Substitutions in an Antibody Against Ribosomal Protein bL12

The target was a Roseiflexus protein containing the C-terminal domain of large ribosomal subunit protein bL12. Its site was a mostly helical surface on which leucine and isoleucine side chains lay among charged residues, many of them basic.

Target sequence: MDSLERERLSTLMKQVHLLERKVDFLLQHLHLEYQEEEPGLMVRPQIEALLKQGKQIEAIKLYRLETGLGLKEAKDAIEKIDKELKGKR

Starting antibody Fv: VH: QVQLVESGPALVKPTQTLTLTCSFSGFSLSDSNIDLSWIRQPPGKALEWLALIFGLDLKAYSSSLKTRLTISKDTSKSQVVLTMTNMDPVDTATYYCARTIFDDDGLFYYIDLWGRGTLVTVSS VL: QPVLTQPPSASGTPGQRVTISCSGSSSNIGDYGVSWYQQVPGTAPKLLIYGNDKRPSGVPDRFSGSKSATSASLAISGLQSEDEADYYCAADDTSSADWVVFGGGTKLTVL

This is the structural model for those sequences.
């Protein structure tokens, strides 16, 4: 990792930290409590249903939509889930 | 024959809501590789992607405009509808409906067919 | 700050080879296939190149595309007067979460 990449990573980490503090402030002001959920947890049943129908492409797109992750990461995650489903037969 | 035809008002006043309809024929959105996008182009300026609809009713929006956009489809009419709220003169543009192909081998999108576009002017 | 950067203009004479660049990052061109669109003034865009270097049916082979690291290039060999148009690159971008991002466009003039 070169010095420019390290600097960009450090800047992003600072921005993430600042955003987390702002969210915490808003949650406290609104008297709300956030519970962290696993990425893709809300759509896991829909993804499994799509995979059982052989609709891997739509599952990849849905995973990306819900998680905000890239297509490569989404495809890797869907392939892993598909292997888990086929392992349970 | 594959076709995409945009329709909607030519003139909208500031603060009004724009509704555009894309009527398509010669293909189906039931194919997982075929999606439909809206793109706009202000006069003399660059193309800007607005929204994409895929699957049964799944939707992606431009990150900068997502609070103002709604895309939906009516498969019985072979139509996709875009709604954009709180129109402003800077939203004056030609609006395109576009068939968007997902290449699942290479993991990328491209647009293989564009409608002719419809000019929407936002003026008081 | 455009996500994909193109020169605003390019020019050449008939028969020359012209290249148009598209500069991006690892979150777009680096990871995803690039497409190129030609727009003759007053008309809708049309697909020239997809997947970095593939031509759809009907596009002359004098149009070619390439990618190196986070930059893409459209080359037009044997330049013709009808090639005078605006050219746009496009790619997916995960940093903005935009599913399609266009470059700012390049106006090609044939002298």
């Amino acid at each position: 990792m070169d010095s420019l990449e390290r600097e960009r990573l450090s800047t992003l980490m600072k921005q993430v930290h600042l955003l987390e503090r702002k969210v915490d402030f808003l949650l406290q002001h609104l008297h709300l409590e956030y519970q962290e959920e696993e990425p893709g947890l809300m759509v896991r049943p829909q993804i499994e249903a799509l995979l059982k129908q052989g609709k891997q492409i739509e599952a990849i797109k849905l995973y990306r939509l819900e998680t905000g992750l890239g297509l490569k990461e989404a495809k890797d995650a869907i392939e892993k889930i598909d292997k888990e489903l086929k392992g349970k037969r | 024959q594959v076709q995409l035809v945009e329709s909607g008002p030519a003139l909208v006043k500031p603060t009004q809501t724009l509704t555009l309809t894309c009527s398509f024929s010669g293909f189906s959105l039931s194919d997982s590789n075929i999606d439909l996008s809206w793109i706009r182009q202000p006069p003399g300026k660059a193309l800007e992607w607005l929204a994409l609809i895929f699957g049964l009713d799944l939707k992606a929006y431009s990150s900068s405009l997502k609070t103002r956009l709604t895309i939906s489809k009516d498969t019985s009419k072979s139509q996709v509808v875009l709604t954009m709220t709180n129109m402003d003169p800077v939203d004056t543009a030609t609006y395109y409906c576009a068939r968007t192909i997902f290449d699942d081998d290479g993991l990328f999108y491209y647009i293989d067919l564009w409608g002719r576009g419809t000019l929407v002017t936002v003026s008081s | 700050q455009p996500v994909l950067t193109q020169p605003p203009s390019a020019s050449g004479t008939p028969g020359q080879r012209v290249t148009i660049s598209c500069s991006g990052s690892s979150s777009n061109i680096g990871d995803y296939g690039v497409s190129w669109y030609q727009q003759v003034p007053g008309t809708a865009p049309k697909l020239l190149i997809y997947g970095n270097d593939k031509r759809p049916s009907g596009v002359p082979d004098r149009f070619s595309g390439s990618k190196s690291a986070t930059s893409a290039s459209l080359a037009i060999s044997g330049l013709q007067s009808e090639d005078e148009a605006d050219y746009y690159c496009a790619a997916d971008d995960t940093s903005s979460a935009d599913w399609v991002v266009f470059g700012g466009g390049t106006k090609l003039t044939v002298l």

Residues are numbered sequentially along each chain. Antibody residues are marked heavy or light, and all others belong to the target. Every structure and outcome here came from computational prediction, and none from an assay.

In the starting model, heavy Asp35 formed a salt bridge with target Lys61, around which packed heavy Phe54, heavy Phe102, heavy Tyr109 and light Trp99. Both chains also touched target Leu71. This design was the first lead.

1. Lysine was put in place of heavy Asp105, a CDR-H3 residue with no lasting target contact. The mutant was predicted to be a better binder and became the current lead. The lysine made no persistent contact either, so the contacts did not explain the gain.

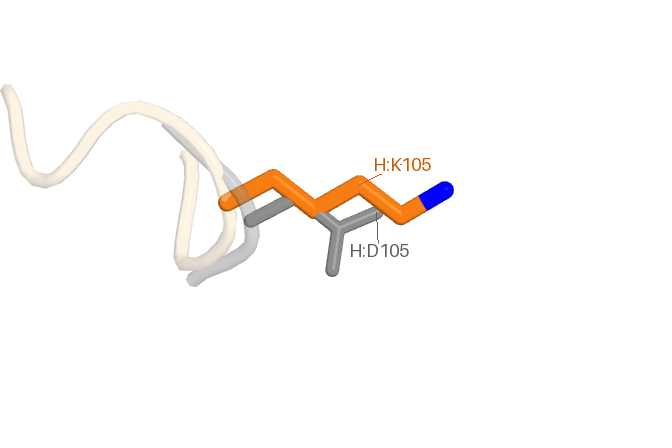
Lysine in place of heavy Asp105, with no target residue near enough to draw; close-ups show old side chains in gray, new ones in orange and target residues in blue. Only one of the repeated predictions is pictured each time, with dashes for its possible hydrogen bonds; the text counts only contacts that most of the models share.

2. In CDR-L3, threonine replaced light Asp92, which had formed a salt bridge with target Arg64, and aspartate replaced light Thr94, which had rested on Gly70. This mutant was computed to bind more strongly than the current lead, and both substitutions were kept. Light Asp94 took over the salt bridge, stayed against Gly70 and hydrogen-bonded to the Leu71 backbone, while light Thr92 packed against Leu71. Moving the acid probably preserved the charge pair while improving the hold on Leu71.

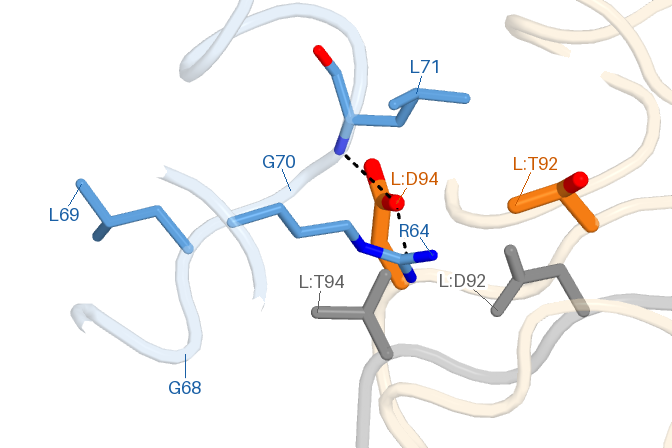
Threonine in place of light Asp92 and aspartate in place of light Thr94, with target Arg64, Gly70 and Leu71.

3. Tryptophan was put in place of light Asp93, which had made a backbone hydrogen bond to target Arg64. Predicted binding worsened greatly, and the lead stood. That bond survived and light Thr92 gained one to Arg64, but light Asp94 lost its salt bridge and CDR-H2 lost some packing. The bulky ring, or the missing charge, may have disturbed the neighboring residues.

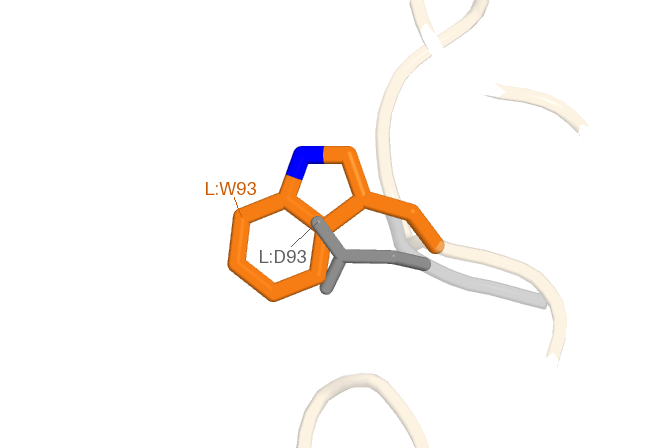
Tryptophan in place of light Asp93, with no target residue near enough to draw.

4. Glycine replaced heavy Ser32 in CDR-H1, which had touched target Ile57 and Glu58 and made a backbone hydrogen bond to Lys61. Proline replaced light Tyr32 in CDR-L1, which had lain against Leu71 and Lys72 and hydrogen-bonded to their backbone. Applied to the current lead, the pair disfavored modelled binding and was dropped. Glycine kept only the backbone bond, and proline held no regular contact, so losses on either chain could have been responsible.

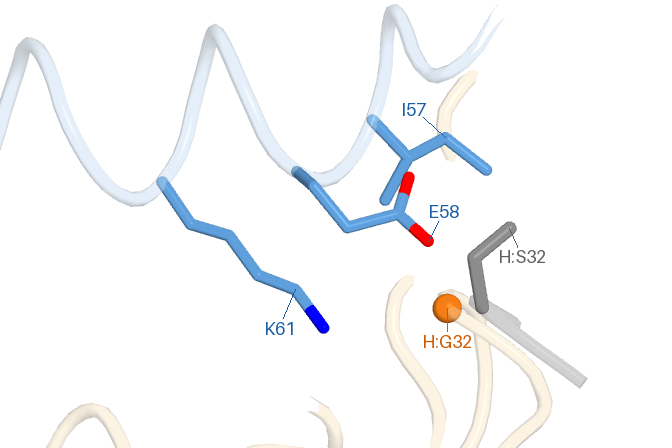
Glycine in place of heavy Ser32, with target Ile57, Glu58 and Lys61.

5. In CDR-H3, leucine replaced heavy Phe102, which had contacted target Ile57, Lys61 and Leu71, and valine replaced heavy Leu107, which had contacted Leu71, Lys72 and Lys75. The model suggested that this severely hindered recognition, and the lead was unchanged. Both positions lost Leu71, and valine also lost Lys72. The smaller side chains probably covered this hydrophobic patch less well.

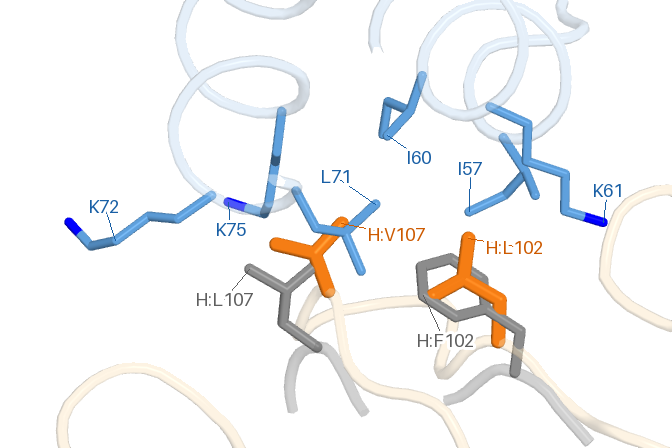
Leucine in place of heavy Phe102 and valine in place of heavy Leu107, with target Ile57, Lys61, Leu71, Lys72 and Lys75.

6. Tyrosine replaced heavy Ser32, beside target Ile57 and Glu58, and phenylalanine replaced light Tyr32, beside Leu71 and Lys72. The swap was expected to leave a far weaker binder and was discarded. The antibody could not be placed reliably on the target. Crowding by the new tyrosine and loss of the light-chain hydroxyl were both plausible causes.

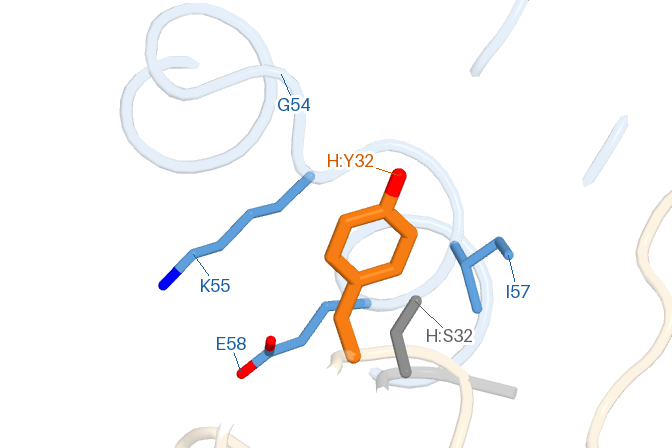
Tyrosine in place of heavy Ser32, with target Lys55, Ile57 and Glu58.

7. Valine replaced heavy Asp104, which had touched target Ile57 and made a backbone hydrogen bond to Lys75. Lysine replaced light Trp99 in CDR-L3, which had lain across Lys61, Arg64 and Leu65. The mutant was predicted to be a much poorer binder and was set aside. Its binding geometry was uncertain, but exchanging a broad ring for a positive charge near two basic residues may have cost packing and added repulsion.

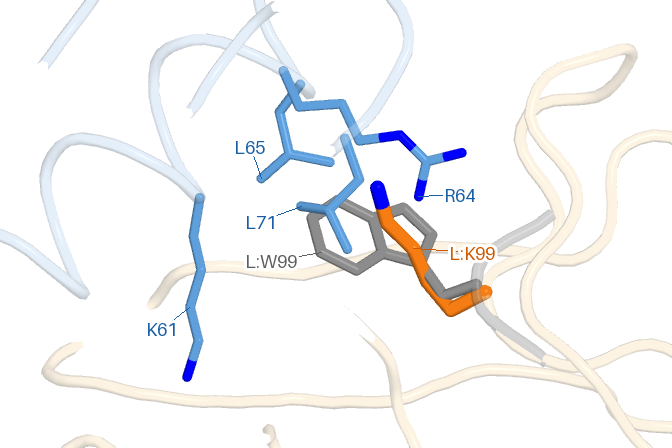
Lysine in place of light Trp99, overlaid on the lead's pose, with target Lys61, Arg64, Leu65 and Leu71.

8. Leucine replaced heavy Phe102 and alanine replaced heavy Leu107, both of which had touched target Leu71. This mutant was computed to bind far more weakly, so the lead remained. Here leucine retained the phenylalanine's partners, but alanine only grazed Leu71 and Lys75, and other heavy-chain packing was lost. Alanine was probably too small, although the leucine shared with mutant 5 could also have contributed.

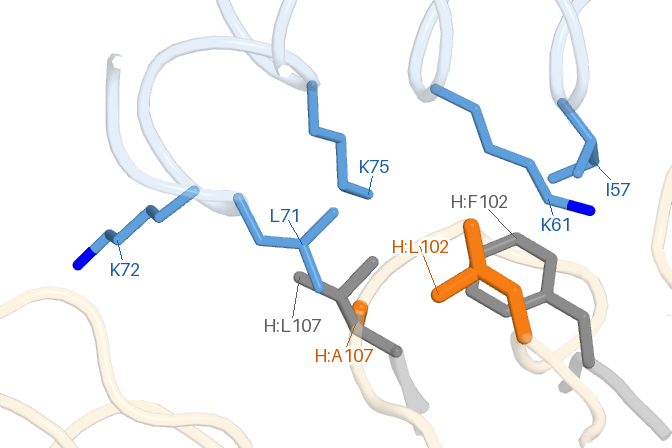
Leucine in place of heavy Phe102 and alanine in place of heavy Leu107, with target Ile57, Lys61, Leu71, Lys72 and Lys75.

9. Glycine replaced heavy Leu58 in CDR-H2, which had touched target Lys61, Leu62 and Leu65, and arginine replaced light Tyr32, the partner of Leu71 and Lys72. Predicted binding worsened, and neither was kept. Glycine scarcely reached Leu65, arginine only brushed Lys72, and the salt bridge to Arg64 disappeared. Reduced packing by both chains was a likely cause.

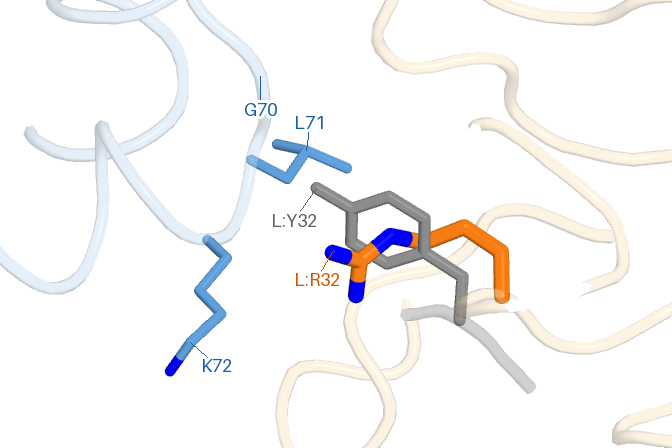
Arginine in place of light Tyr32, with target Gly70, Leu71 and Lys72.

10. Tyrosine replaced heavy Ser32, next to target Ile57 and Glu58, and glutamate replaced heavy Phe54, which had covered Lys61 and Leu65 from CDR-H2. Applied to the current lead, these substitutions strongly disfavored computed binding and were dropped. No dependable complex emerged. Glutamate would be a poor partner for Leu65, but the tyrosine, also present in mutant 6, might have been enough on its own.

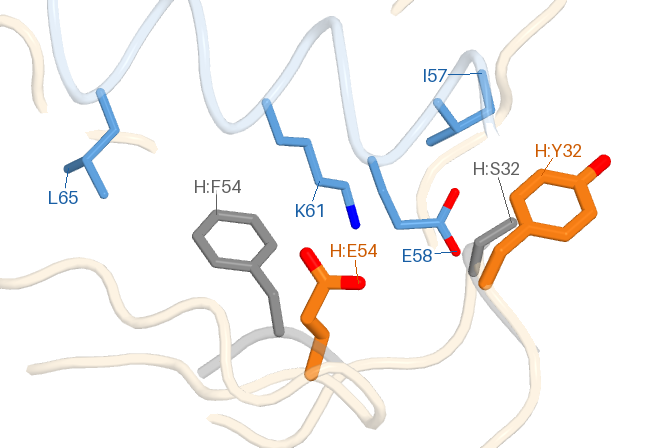
Tyrosine in place of heavy Ser32 and glutamate in place of heavy Phe54, with target Ile57, Glu58, Lys61 and Leu65.

11. Glutamine replaced light Asp31 in CDR-L1, which had grazed target Lys72, and lysine replaced light Asp94, the salt-bridge partner of Arg64. The model suggested that recognition was greatly hindered, and the lead stood. The antibody's position was unresolved, but reversing the charge beside Arg64 probably turned attraction into repulsion.

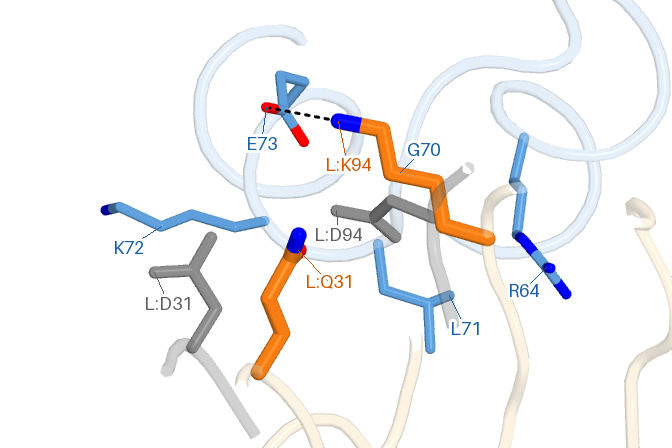
Glutamine in place of light Asp31 and lysine in place of light Asp94, with target Arg64, Leu71, Lys72 and Glu73.

12. Proline was put in place of light Trp99, which had spanned target Lys61, Arg64 and Leu65. The swap was expected to leave a much weaker binder and was not retained. Proline made only marginal contact with Arg64, and heavy Leu58 lost Lys61 and Leu65. This single substitution suggested that the large ring supported the interface, though proline may also have reshaped the loop.

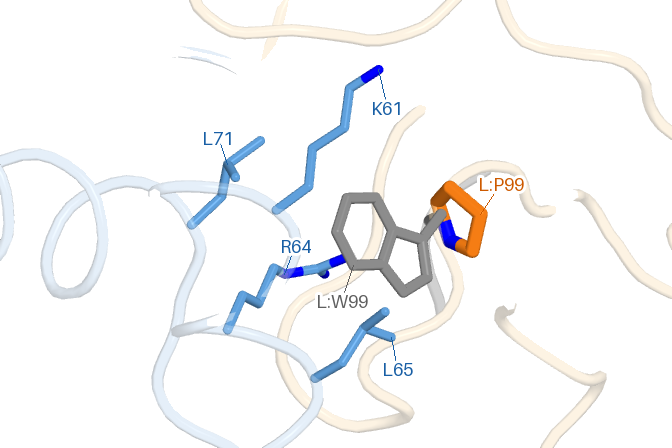
Proline in place of light Trp99, with target Lys61, Arg64, Leu65 and Leu71.

13. Glycine was put in place of heavy Asp35, the CDR-H1 salt-bridge partner of target Lys61. The mutant was predicted to be a far poorer binder and was discarded. No trustworthy bound arrangement was found. A lysine surrounded by aromatic rings probably needed this countercharge, although glycine might also have loosened the backbone.

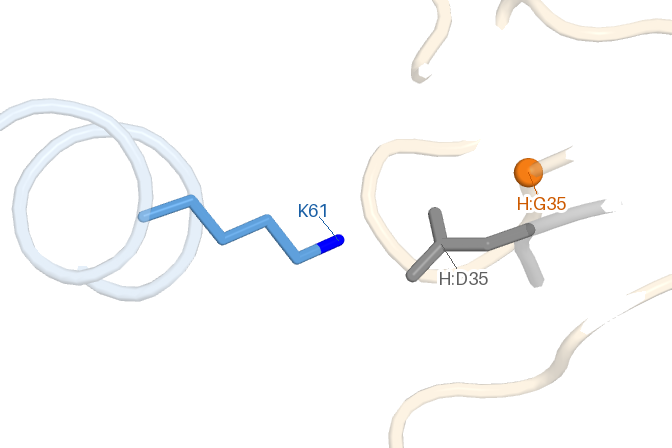
Glycine in place of heavy Asp35, with target Lys61.

14. Serine replaced light Asp94 and leucine replaced light Trp99, which had engaged target Arg64 by charge and packing, respectively. This mutant was computed to bind much more weakly, and the lead was unchanged. The complex was too uncertain to interpret, but Arg64 had presumably lost both kinds of support.

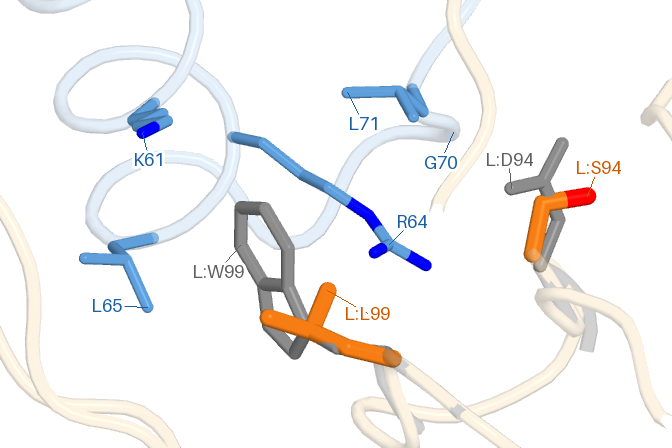
Serine in place of light Asp94 and leucine in place of light Trp99, overlaid on the lead's pose, with target Lys61, Arg64, Leu65 and Leu71.

15. Proline replaced heavy Leu107, which had contacted target Leu71, Lys72 and Lys75, and arginine replaced light Asp31, which had brushed Lys72. Predicted binding improved, and the mutant became the current lead. Unlike valine or alanine, proline kept all of the leucine's partners. Light Arg31 formed a salt bridge with Glu73, while heavy Lys105 and light Ala97 gained backbone hydrogen bonds to Lys75 and Arg64, respectively. The new charge pair and perhaps a stiffer CDR-H3 apparently outweighed the approach of light Asp94 to the like-charged Glu73, but neither substitution was tested alone.

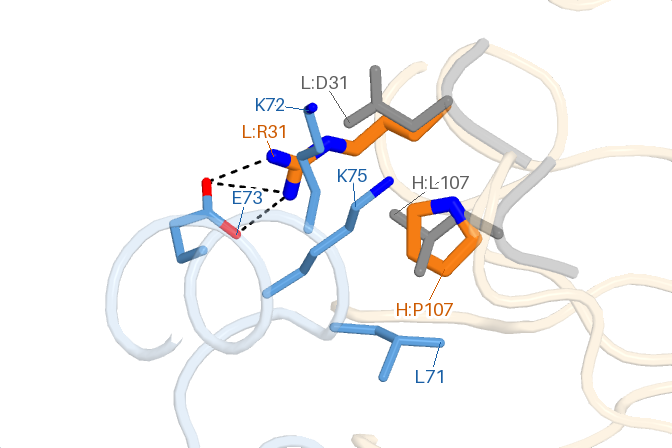
Proline in place of heavy Leu107 and arginine in place of light Asp31, with target Leu71, Lys72, Glu73 and Lys75.

16. Threonine replaced both heavy Asn33, a CDR-H1 residue that had grazed target Ile57, and light Asp94, which had engaged Arg64, Gly70 and Leu71. The swap was expected to leave a far weaker binder and was dropped. The model settled on no reliable placement. The starting design had also carried light Thr94, but with light Asp92 serving Arg64; having an acid at neither position was the likely difficulty, although the heavy substitution could have contributed.

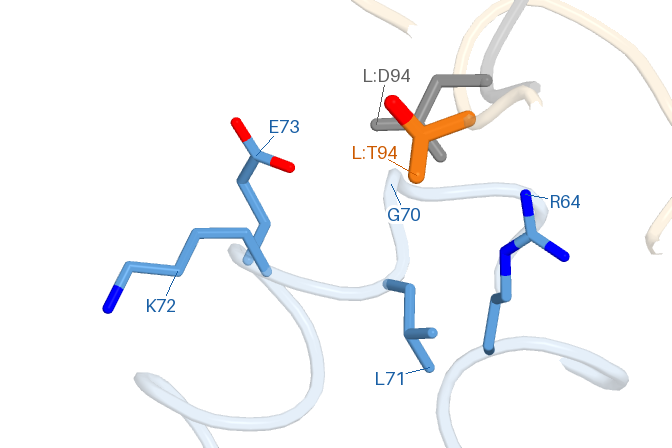
Threonine in place of light Asp94, overlaid on the lead's pose, with target Arg64, Gly70, Leu71 and Glu73.

The best design was mutant 15, carrying heavy Lys105, heavy Pro107, light Arg31, light Thr92 and light Asp94. It was predicted to bind far better than the starting antibody, and its interface was modelled with moderate confidence.

Final design: VH: QVQLVESGPALVKPTQTLTLTCSFSGFSLSDSNIDLSWIRQPPGKALEWLALIFGLDLKAYSSSLKTRLTISKDTSKSQVVLTMTNMDPVDTATYYCARTIFDDKGPFYYIDLWGRGTLVTVSS VL: QPVLTQPPSASGTPGQRVTISCSGSSSNIGRYGVSWYQQVPGTAPKLLIYGNDKRPSGVPDRFSGSKSATSASLAISGLQSEDEADYYCAATDDSSADWVVFGGGTKLTVL

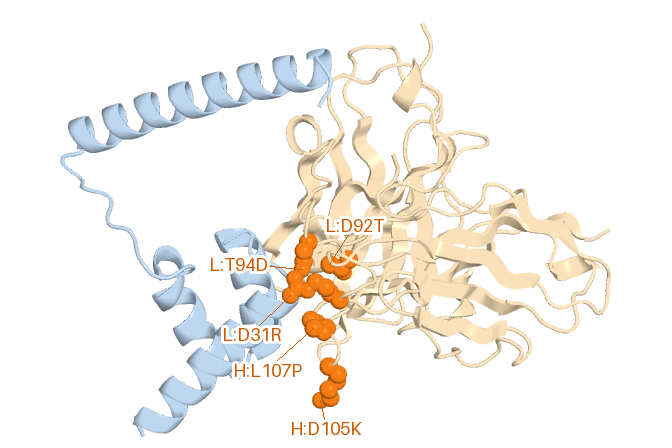
The final complex, with the target in pale blue, the antibody in pale orange and the substituted side chains as orange spheres.

The predictions favored a binder that met the target's charges with opposite ones: acids at heavy 35 for Lys61 and light 94 for Arg64, and probably arginine at light 31 for Glu73. Around these they favored broad packing, with tryptophan at light 99, phenylalanine at heavy 54 and heavy 102, leucine at heavy 58, and proline or leucine at heavy 107. They also preferred tyrosine at light 32 to bond with the target backbone, threonine at light 92 against Leu71, a compact serine at heavy 32 and aspartate at light 93. Single substitutions supported heavy Asp35, light Asp93, light Trp99 and heavy Lys105, whereas the other preferences rested on paired changes. The predictions argued against leaving Lys61 or Arg64 without an acid, placing positive charge beside them, trimming the side chains covering Leu65 and Leu71, and adding bulky rings at heavy 32 or light 93.